An exposed protein surface built largely of β-strands poses an awkward chemical problem: a binder must replace the water around its backbone groups, cover its nonpolar side chains and accommodate its charges, all at once. Here that surface belonged to a DUF4352 domain-containing protein from Thermoactinomycetaceae, and the binder was a 68-residue minibinder. Every structure and outcome described below was computed, and no affinity was measured.

Target sequence: MARTAIPVDSPTTNGILLQVDTTIDQTNGMEFTNTGREVLLVENTGTGALTVTLDYAPDRFGRDGQKSVTLQEGETKVIGPFDRDLYNQNNKVYVDFDAATGNVAVVKVLL

Starting binder: SKEWELVLFGLNKEFEYDFTKSDKNVPLPPPDYKNEPYLLILYKKKTKKFFAQILNLKEIELVVKKYS

Predicted structure:
Amino acid sequence: MARTAIPVDSPTTNGILLQVDTTIDQTNGMEFTNTGREVLLVENTGTGALTVTLDYAPDRFGRDGQKSVTLQEGETKVIGPFDRDLYNQNNKVYVDFDAATGNVAVVKVLL
Amino acid sequence: SKEWELVLFGLNKEFEYDFTKSDKNVPLPPPDYKNEPYLLILYKKKTKKFFAQILNLKEIELVVKKYS
Repeated sequence: MARTAIPVDSPTTNGILLQVDTTIDQTNGMEFTNTGREVLLVENTGTGALTVTLDYAPDRFGRDGQKSVTLQEGETKVIGPFDRDLYNQNNKVYVDFDAATGNVAVVKVLL
Repeated sequence: SKEWELVLFGLNKEFEYDFTKSDKNVPLPPPDYKNEPYLLILYKKKTKKFFAQILNLKEIELVVKKYS
């Protein structure tokens, strides 16, 4: 029912060790809080292609769209940042996956 | 000879970057000395570990020297 939240890590000027270790929840979908300064890391640990789908917010006519990113076996990508006007629904970006064999992380850049 | 892959992102436009396909000598983007923070991500392919850091322009050259 509810989407699984991806924890948001905040690097400092001294840096942080970041693990891409939140397991993909294909069944419920995932989400993360977005202020416009976040990026999403995705690792495909499966043997087939993984497609990551991010929902755009509905436009002023109630129409929406999606951004899709495909990872082949063993690939790790970073995507973002995410414009709030383009992506935010309830202050979040909604993310869906077509496989469960992967890991994610979200990094936020603070000033 | 480097175990870490260094990637530097400006946060003023959307990007998509593949850490698995980067070559050994991926050049950093030219510095934009306007006051925008940069996100540095270091990736160690053997252990799949990441290090993430916020940089200003004056810090970029030091990090490049340290990790190149």

The starting binder paired its second strand with the backbone around target V78, and its fifth strand with the backbone around target I16. Each mutant was made from the best design so far and compared with it. Substituted positions always belong to the binder.

## Mutant 1: L11→I + Q53→E

L11→I + Q53→E was predicted to reduce binding. Binder L11, in a loop, had rested against target P81 and V109, while Q53, in the fifth strand, had hydrogen-bonded to the backbone of target T13 and touched N14 and G15. The mutant could not be placed reliably on the target. Isoleucine branches closer to the backbone and glutamate lacks glutamine's hydrogen-bond donor, so either could have been responsible. Both were dropped.

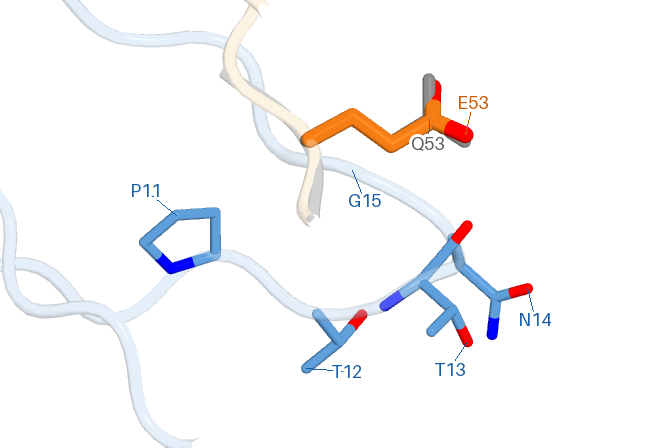
Q53→E beside target T13, N14 and G15, with the old side chain gray, the new one orange and target residues blue. Throughout, dashed lines are the polar contacts of just the one model drawn; the text goes by what most predictions agree on, which may be fewer bonds.

## Mutant 2: K49→R + F50→H

On the prediction, K49→R + F50→H made binding weaker. In the fifth strand, binder K49 had only grazed the target, but F50 had lain against target L18, V20, L41 and T76 and formed a backbone hydrogen bond with L18. No convincing complex emerged. A smaller, more polar ring plausibly suited that largely hydrocarbon patch less well, and the starting design was kept.

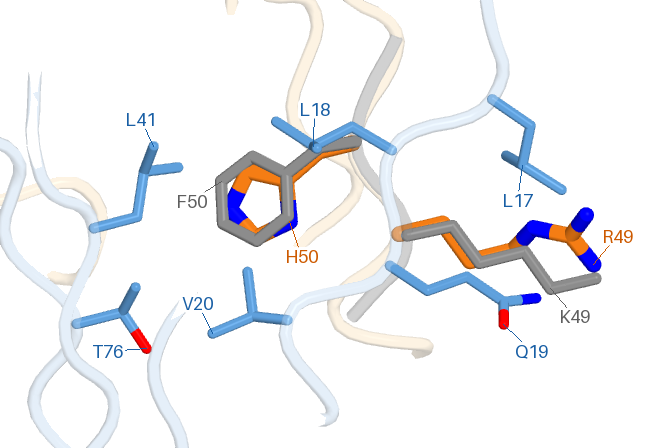
K49→R + F50→H near target L17, L18, V20, L41 and T76.

## Mutant 3: E14→G + K49→R

The model indicated that E14→G + K49→R weakened the interface. From its loop, binder E14 had made a salt bridge with target K67 and a hydrogen bond to Y87. Glycine can make neither side-chain interaction and also loosens the backbone. That was a likely cause, although the pose was uncertain and arginine at the marginal position 49 was not tested alone. The pair was discarded.

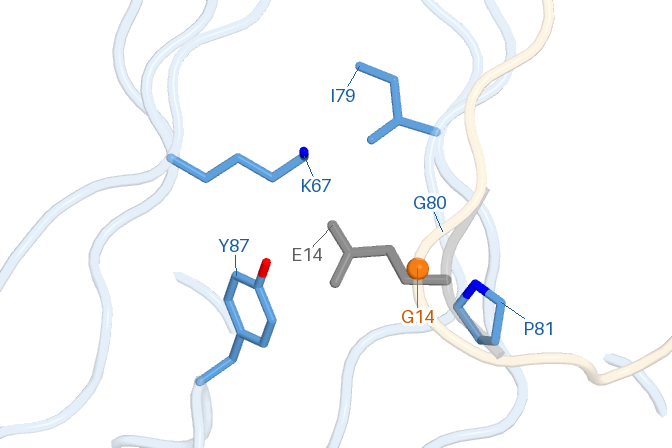
E14→G near target K67, G80 and Y87.

## Mutant 4: K13→R + F19→T

Binding was evaluated for K13→R + F19→T, which neither helped nor hurt in the calculation. At loop position 13, arginine merely brushed target G80 and P81, as lysine had. The binder's F19, also in a loop, had spread across target T76, K77 and V78. Threonine gave up the latter two but kept the backbone pairing with T76 and added a hydrogen bond to that residue's backbone, perhaps offsetting the lost ring. Neither change was adopted.

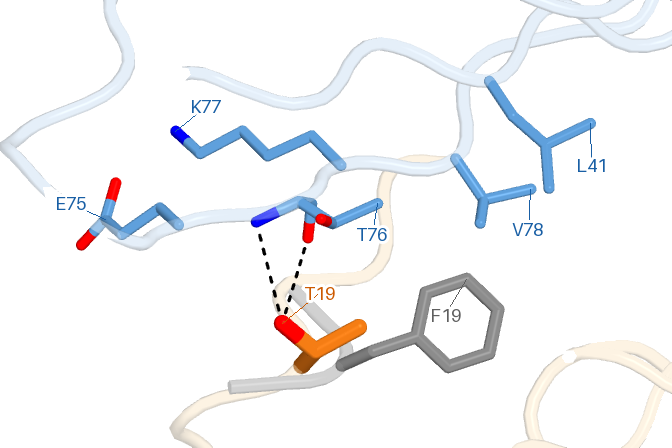
F19→T beside target T76, K77 and V78.

## Mutant 5: F9→Y + F19→V

The affinity of F9→Y + F19→V was estimated to be close to that of the starting design. In the binder's first strand, tyrosine touched target V78 just as F9 had. Valine at position 19 kept the backbone bond and contact with target T76, while losing K77 and V78. Since valine has no hydroxyl, this and the previous mutant suggested that neither a ring nor an extra hydrogen bond was essential there. The starting design stayed.

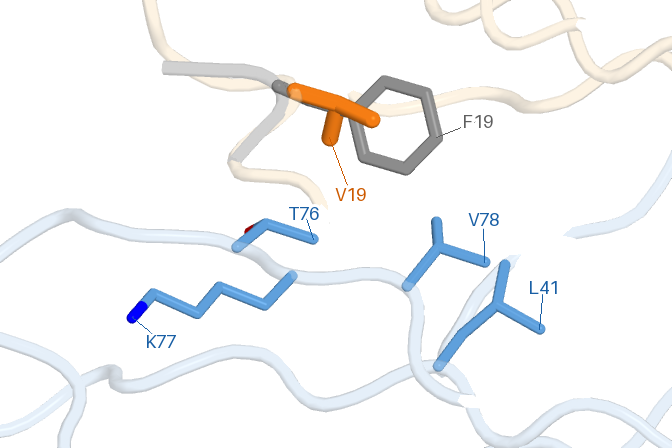
F19→V beside target L41, T76, K77 and V78.

## Mutant 6: K21→N + L39→A

What K21→N + L39→A did, in the model, was reduce binding. Binder K21, in a loop, had formed a salt bridge with target E75, and L39, in the fourth strand, had nestled against target V39, V107 and V109. The mutant, which had no dependable pose, removed both a charge partner and much of the cover for those valines. The costs could not be separated, and both substitutions were set aside.

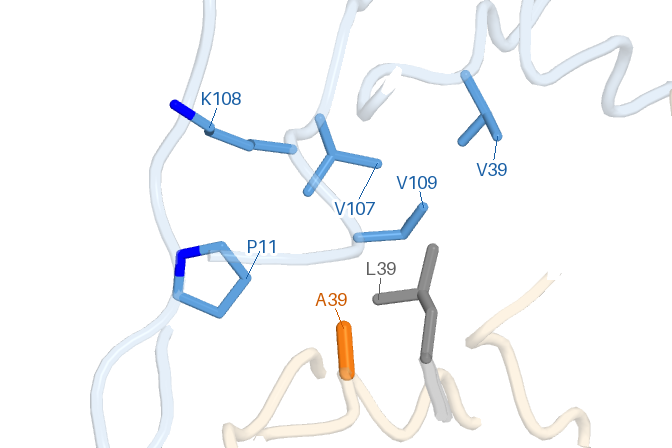
L39→A facing target V39, V107 and V109.

## Mutant 7: F15→Y + K49→F

F15→Y + K49→F was expected to make binding weaker. Binder F15, in the second strand, had fitted against target V39, V78, G80 and P81, with a backbone hydrogen bond to G80. Tyrosine's hydroxyl may have found neither room nor a polar partner there. The binding geometry was unresolved, however, and a ring at the peripheral position 49 could also have contributed. Neither was retained.

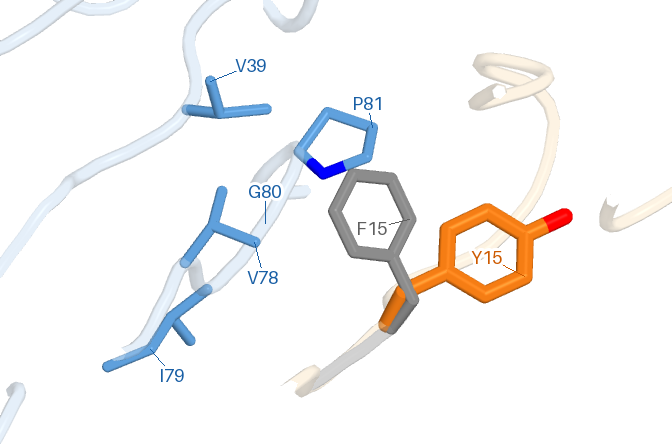
F15→Y among target V39, V78, G80 and P81.

## Mutant 8: F15→T + D18→Y

The model suggested that F15→T + D18→Y weakened the interface. Threonine was probably too small and polar to cover the patch that binder F15 had occupied. Farther along the second strand, D18 had touched target K77 while lying near the like charge of E75. Tyrosine removed that possible repulsion along with any attraction to the lysine. No trustworthy pose was available to distinguish these effects, and the pair was dropped.

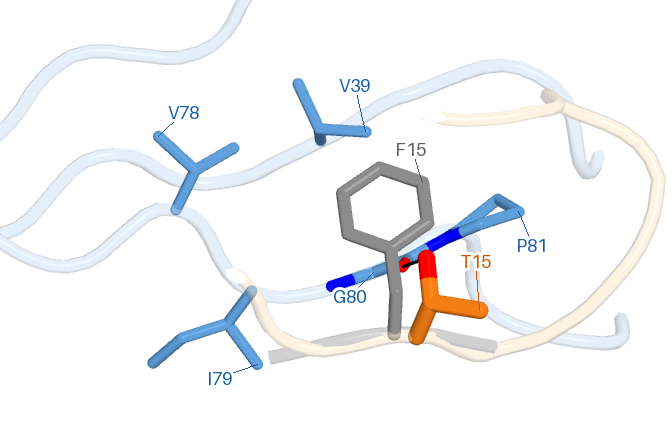
F15→T among target V39, V78, G80 and P81.

## Mutant 9: F9→Y + E16→I + T20→Q + K49→Y

F9→Y + E16→I + T20→Q + K49→Y hurt computed binding severely. Binder E16, in the second strand, had touched target V69 and formed a salt bridge with K77, which isoleucine cannot do. Loop residue T20 had hydrogen-bonded to the backbone of target T76, a bond the longer glutamine might not preserve. F9→Y had been tolerated in mutant 5, and K49 had made little contact, so positions 16 and 20 were the likelier suspects. The mutant had no credible pose and was discarded.

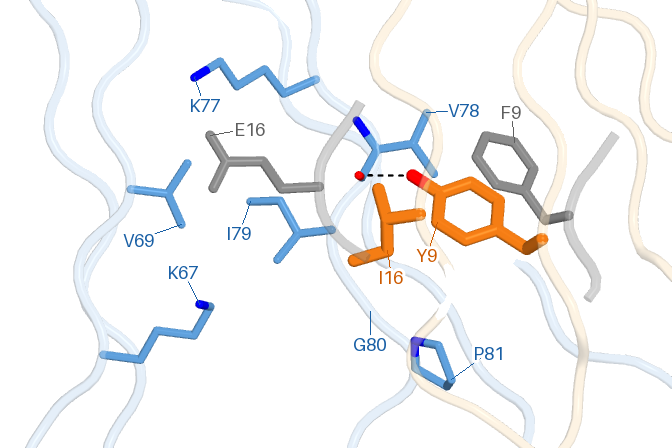
F9→Y + E16→I near target V69, K77 and V78.

## Mutant 10: F15→Y + Q53→L

The estimated affinity of F15→Y + Q53→L was lower than that of the starting design. Leucine could not reproduce binder Q53's hydrogen bond to target T13, and tyrosine again brought a hydroxyl to the patch around target V78. The complex was too uncertain to interpret. Each position had now featured in setbacks with different partners, which pointed to both without isolating either. The starting design remained the best so far.

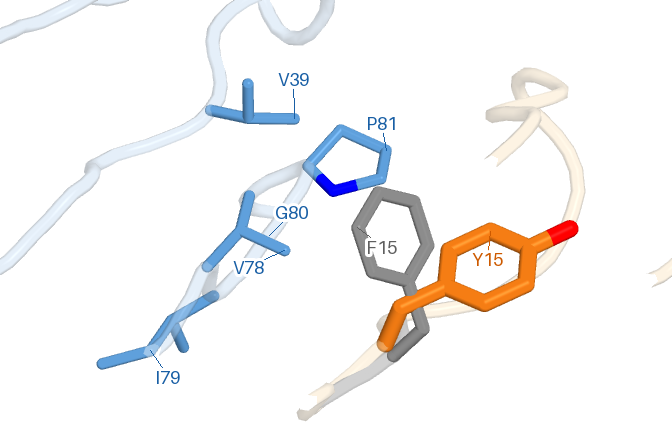
F15→Y beside target V39, V78, G80 and P81.

## Mutant 11: D18→K + P27→A

D18→K + P27→A gave a large boost to predicted binding. Binder D18 had sat near the negative charge of target E75. Lysine formed a salt bridge with it instead and still touched K77. Position 27, in the third strand, made no lasting target contact as either proline or alanine. The charge reversal was the visible explanation, but removing a proline could also have helped the strand indirectly. Both substitutions were carried forward.

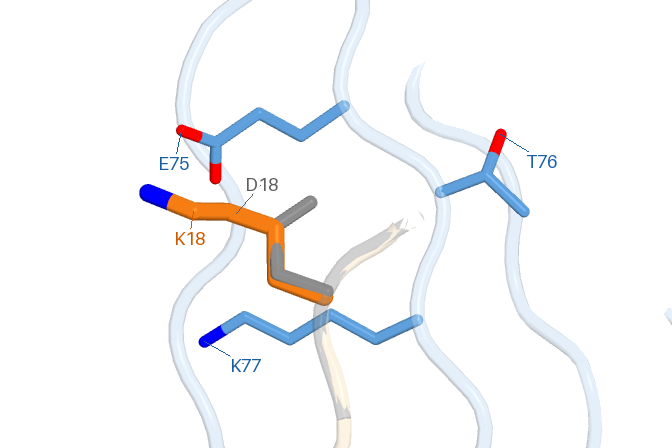
D18→K beside target E75, T76 and K77.

## Mutant 12: E14→R + F50→Y

On the prediction, E14→R + F50→Y made binding much weaker than in mutant 11. Arginine put a positive charge where binder E14 had paired with target K67. Tyrosine added a polar group where F50 had met target L18, V20 and L41. No reliable pose was found, but both mismatches were plausible and agreed with mutants 2 and 3. Mutant 11 was kept.

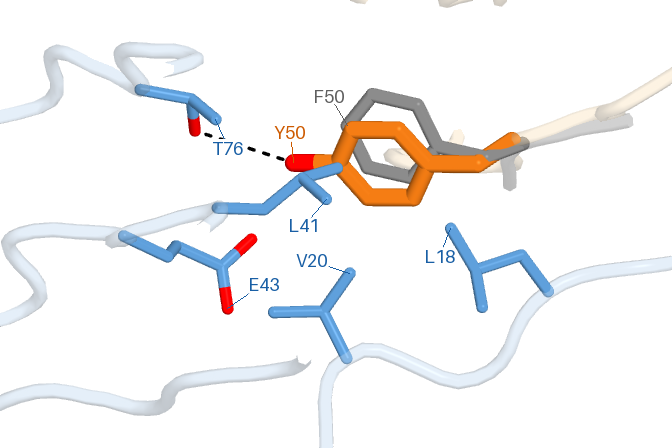
F50→Y near target L18, V20, L41 and T76.

## Mutant 13: P37→T + E61→K

The model indicated that P37→T + E61→K strengthened the interface. Binder P37, in the fourth strand, had leaned on target V109 and L111, whereas threonine only skimmed that area. Helix position 61 had no steady target contact before or after. The contacts therefore did not explain the gain, though threonine generally suits a strand better than proline. This became the best design so far.

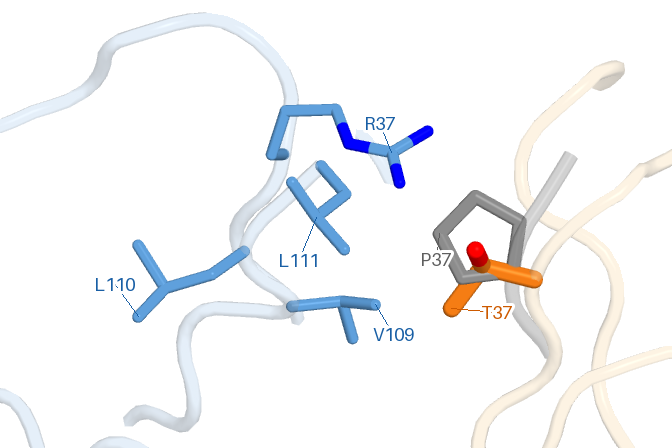
P37→T near target R37, V109, L110 and L111.

## Mutant 14: P29→I + P30→I

P29→I + P30→I helped computed binding relative to mutant 13. Neither proline in the binder's third strand had held a steady contact with the target. I29 did not either, but I30 reached target V39 and V109. Isoleucine favors strands and restores the backbone NH that proline lacks, so the gain may have reflected strand geometry as well as nonpolar packing. Both were carried forward.

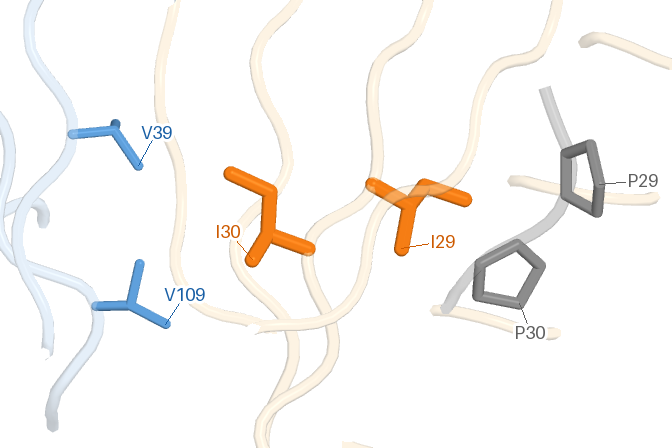
P29→I + P30→I near target V39 and V109, with the old binder laid onto the new pose.

## Mutant 15: E14→D + Y17→A

The affinity of E14→D + Y17→A was estimated to be far lower than that of mutant 14. Aspartate still touched target K67 but lost binder E14's salt bridge to it and the hydrogen bond to Y87. The charge was unchanged, so the shorter reach was the probable reason those bonds went. In the second strand, A17 kept the backbone bond to target V78 but lost tyrosine's packing against it. Either loss could have mattered, and mutant 14 was kept.

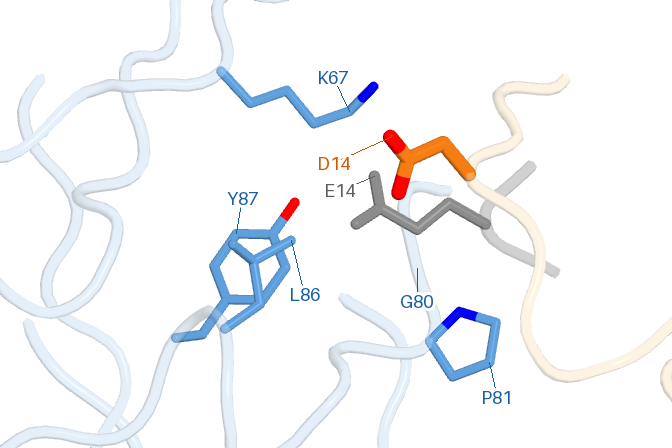
E14→D near target K67 and Y87.

## Mutant 16: K13→E + K18→D + Y38→F + K49→E

K13→E + K18→D + Y38→F + K49→E boosted predicted binding over mutant 14. Binder position 13 still only grazed target G80 and P81, and positions 38 and 49 made no steady contact before or after. Restoring D18 exchanged the salt bridge with target E75 for a like-charge approach, while keeping contact with K77. These contacts did not account for the improvement, although the more negative overall charge may have played a part. The result showed that K18 was dispensable in this setting, a reason for caution in crediting it for mutant 11. All four substitutions were kept.

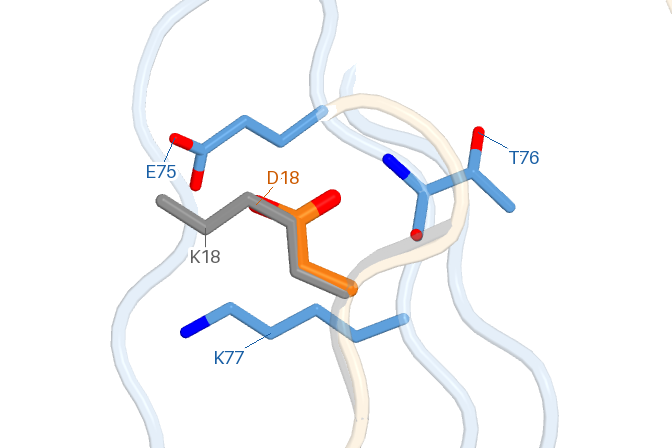
K18→D beside target E75, T76 and K77.

## The resulting design and what the target wants

Mutant 16 was the best overall, with a confidently modelled interface and far better predicted binding than the start. It carried K13→E + P27→A + P29→I + P30→I + P37→T + Y38→F + K49→E + E61→K.

Final binder: SKEWELVLFGLNEEFEYDFTKSDKNVALIIPDYKNETFLLILYKKKTKEFFAQILNLKEIKLVVKKYS

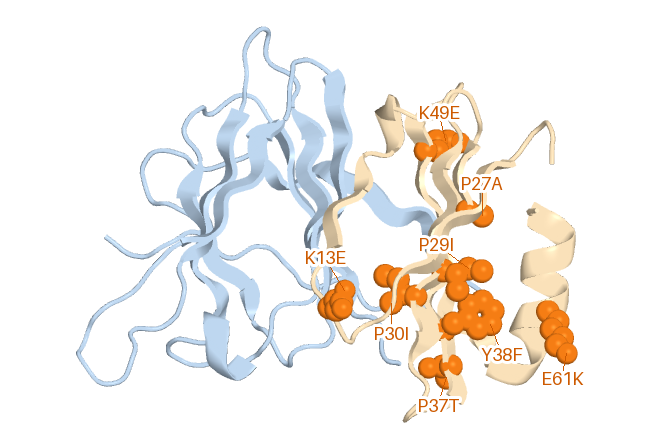
The final complex, with the target pale blue, the binder pale orange and side chains that differ from the start shown as orange spheres.

The predictions favored preserving two stretches of backbone pairing: binder positions 15, 17 and 19 with target G80, V78 and T76, and binder positions 50, 52 and 54 with target L18, I16 and T12. They favored phenylalanine at binder positions 15 and 50, Y17 against target V78, and aliphatic side chains at binder positions 11, 30, 39 and 54 around target V109.

Among polar residues, they favored a full-length glutamate at binder position 14 for target K67 and Y87. They also supported keeping binder E16 for target K77, binder K21 for target E75, and binder T20 and Q53 for hydrogen bonds to the target backbone. Binder position 19 tolerated smaller side chains, and position 18 appeared in improved designs with either charge.

The changes to avoid, on these predictions, were adding polarity at binder positions 15 or 50, trimming Y17 or L39, and shortening, removing or reversing the acidic side chain at 14. Every accepted step before the last replaced proline in the binder's third or fourth strand, suggesting that those strands were better without it. Because substitutions always came in groups, each of these preferences remained an inference.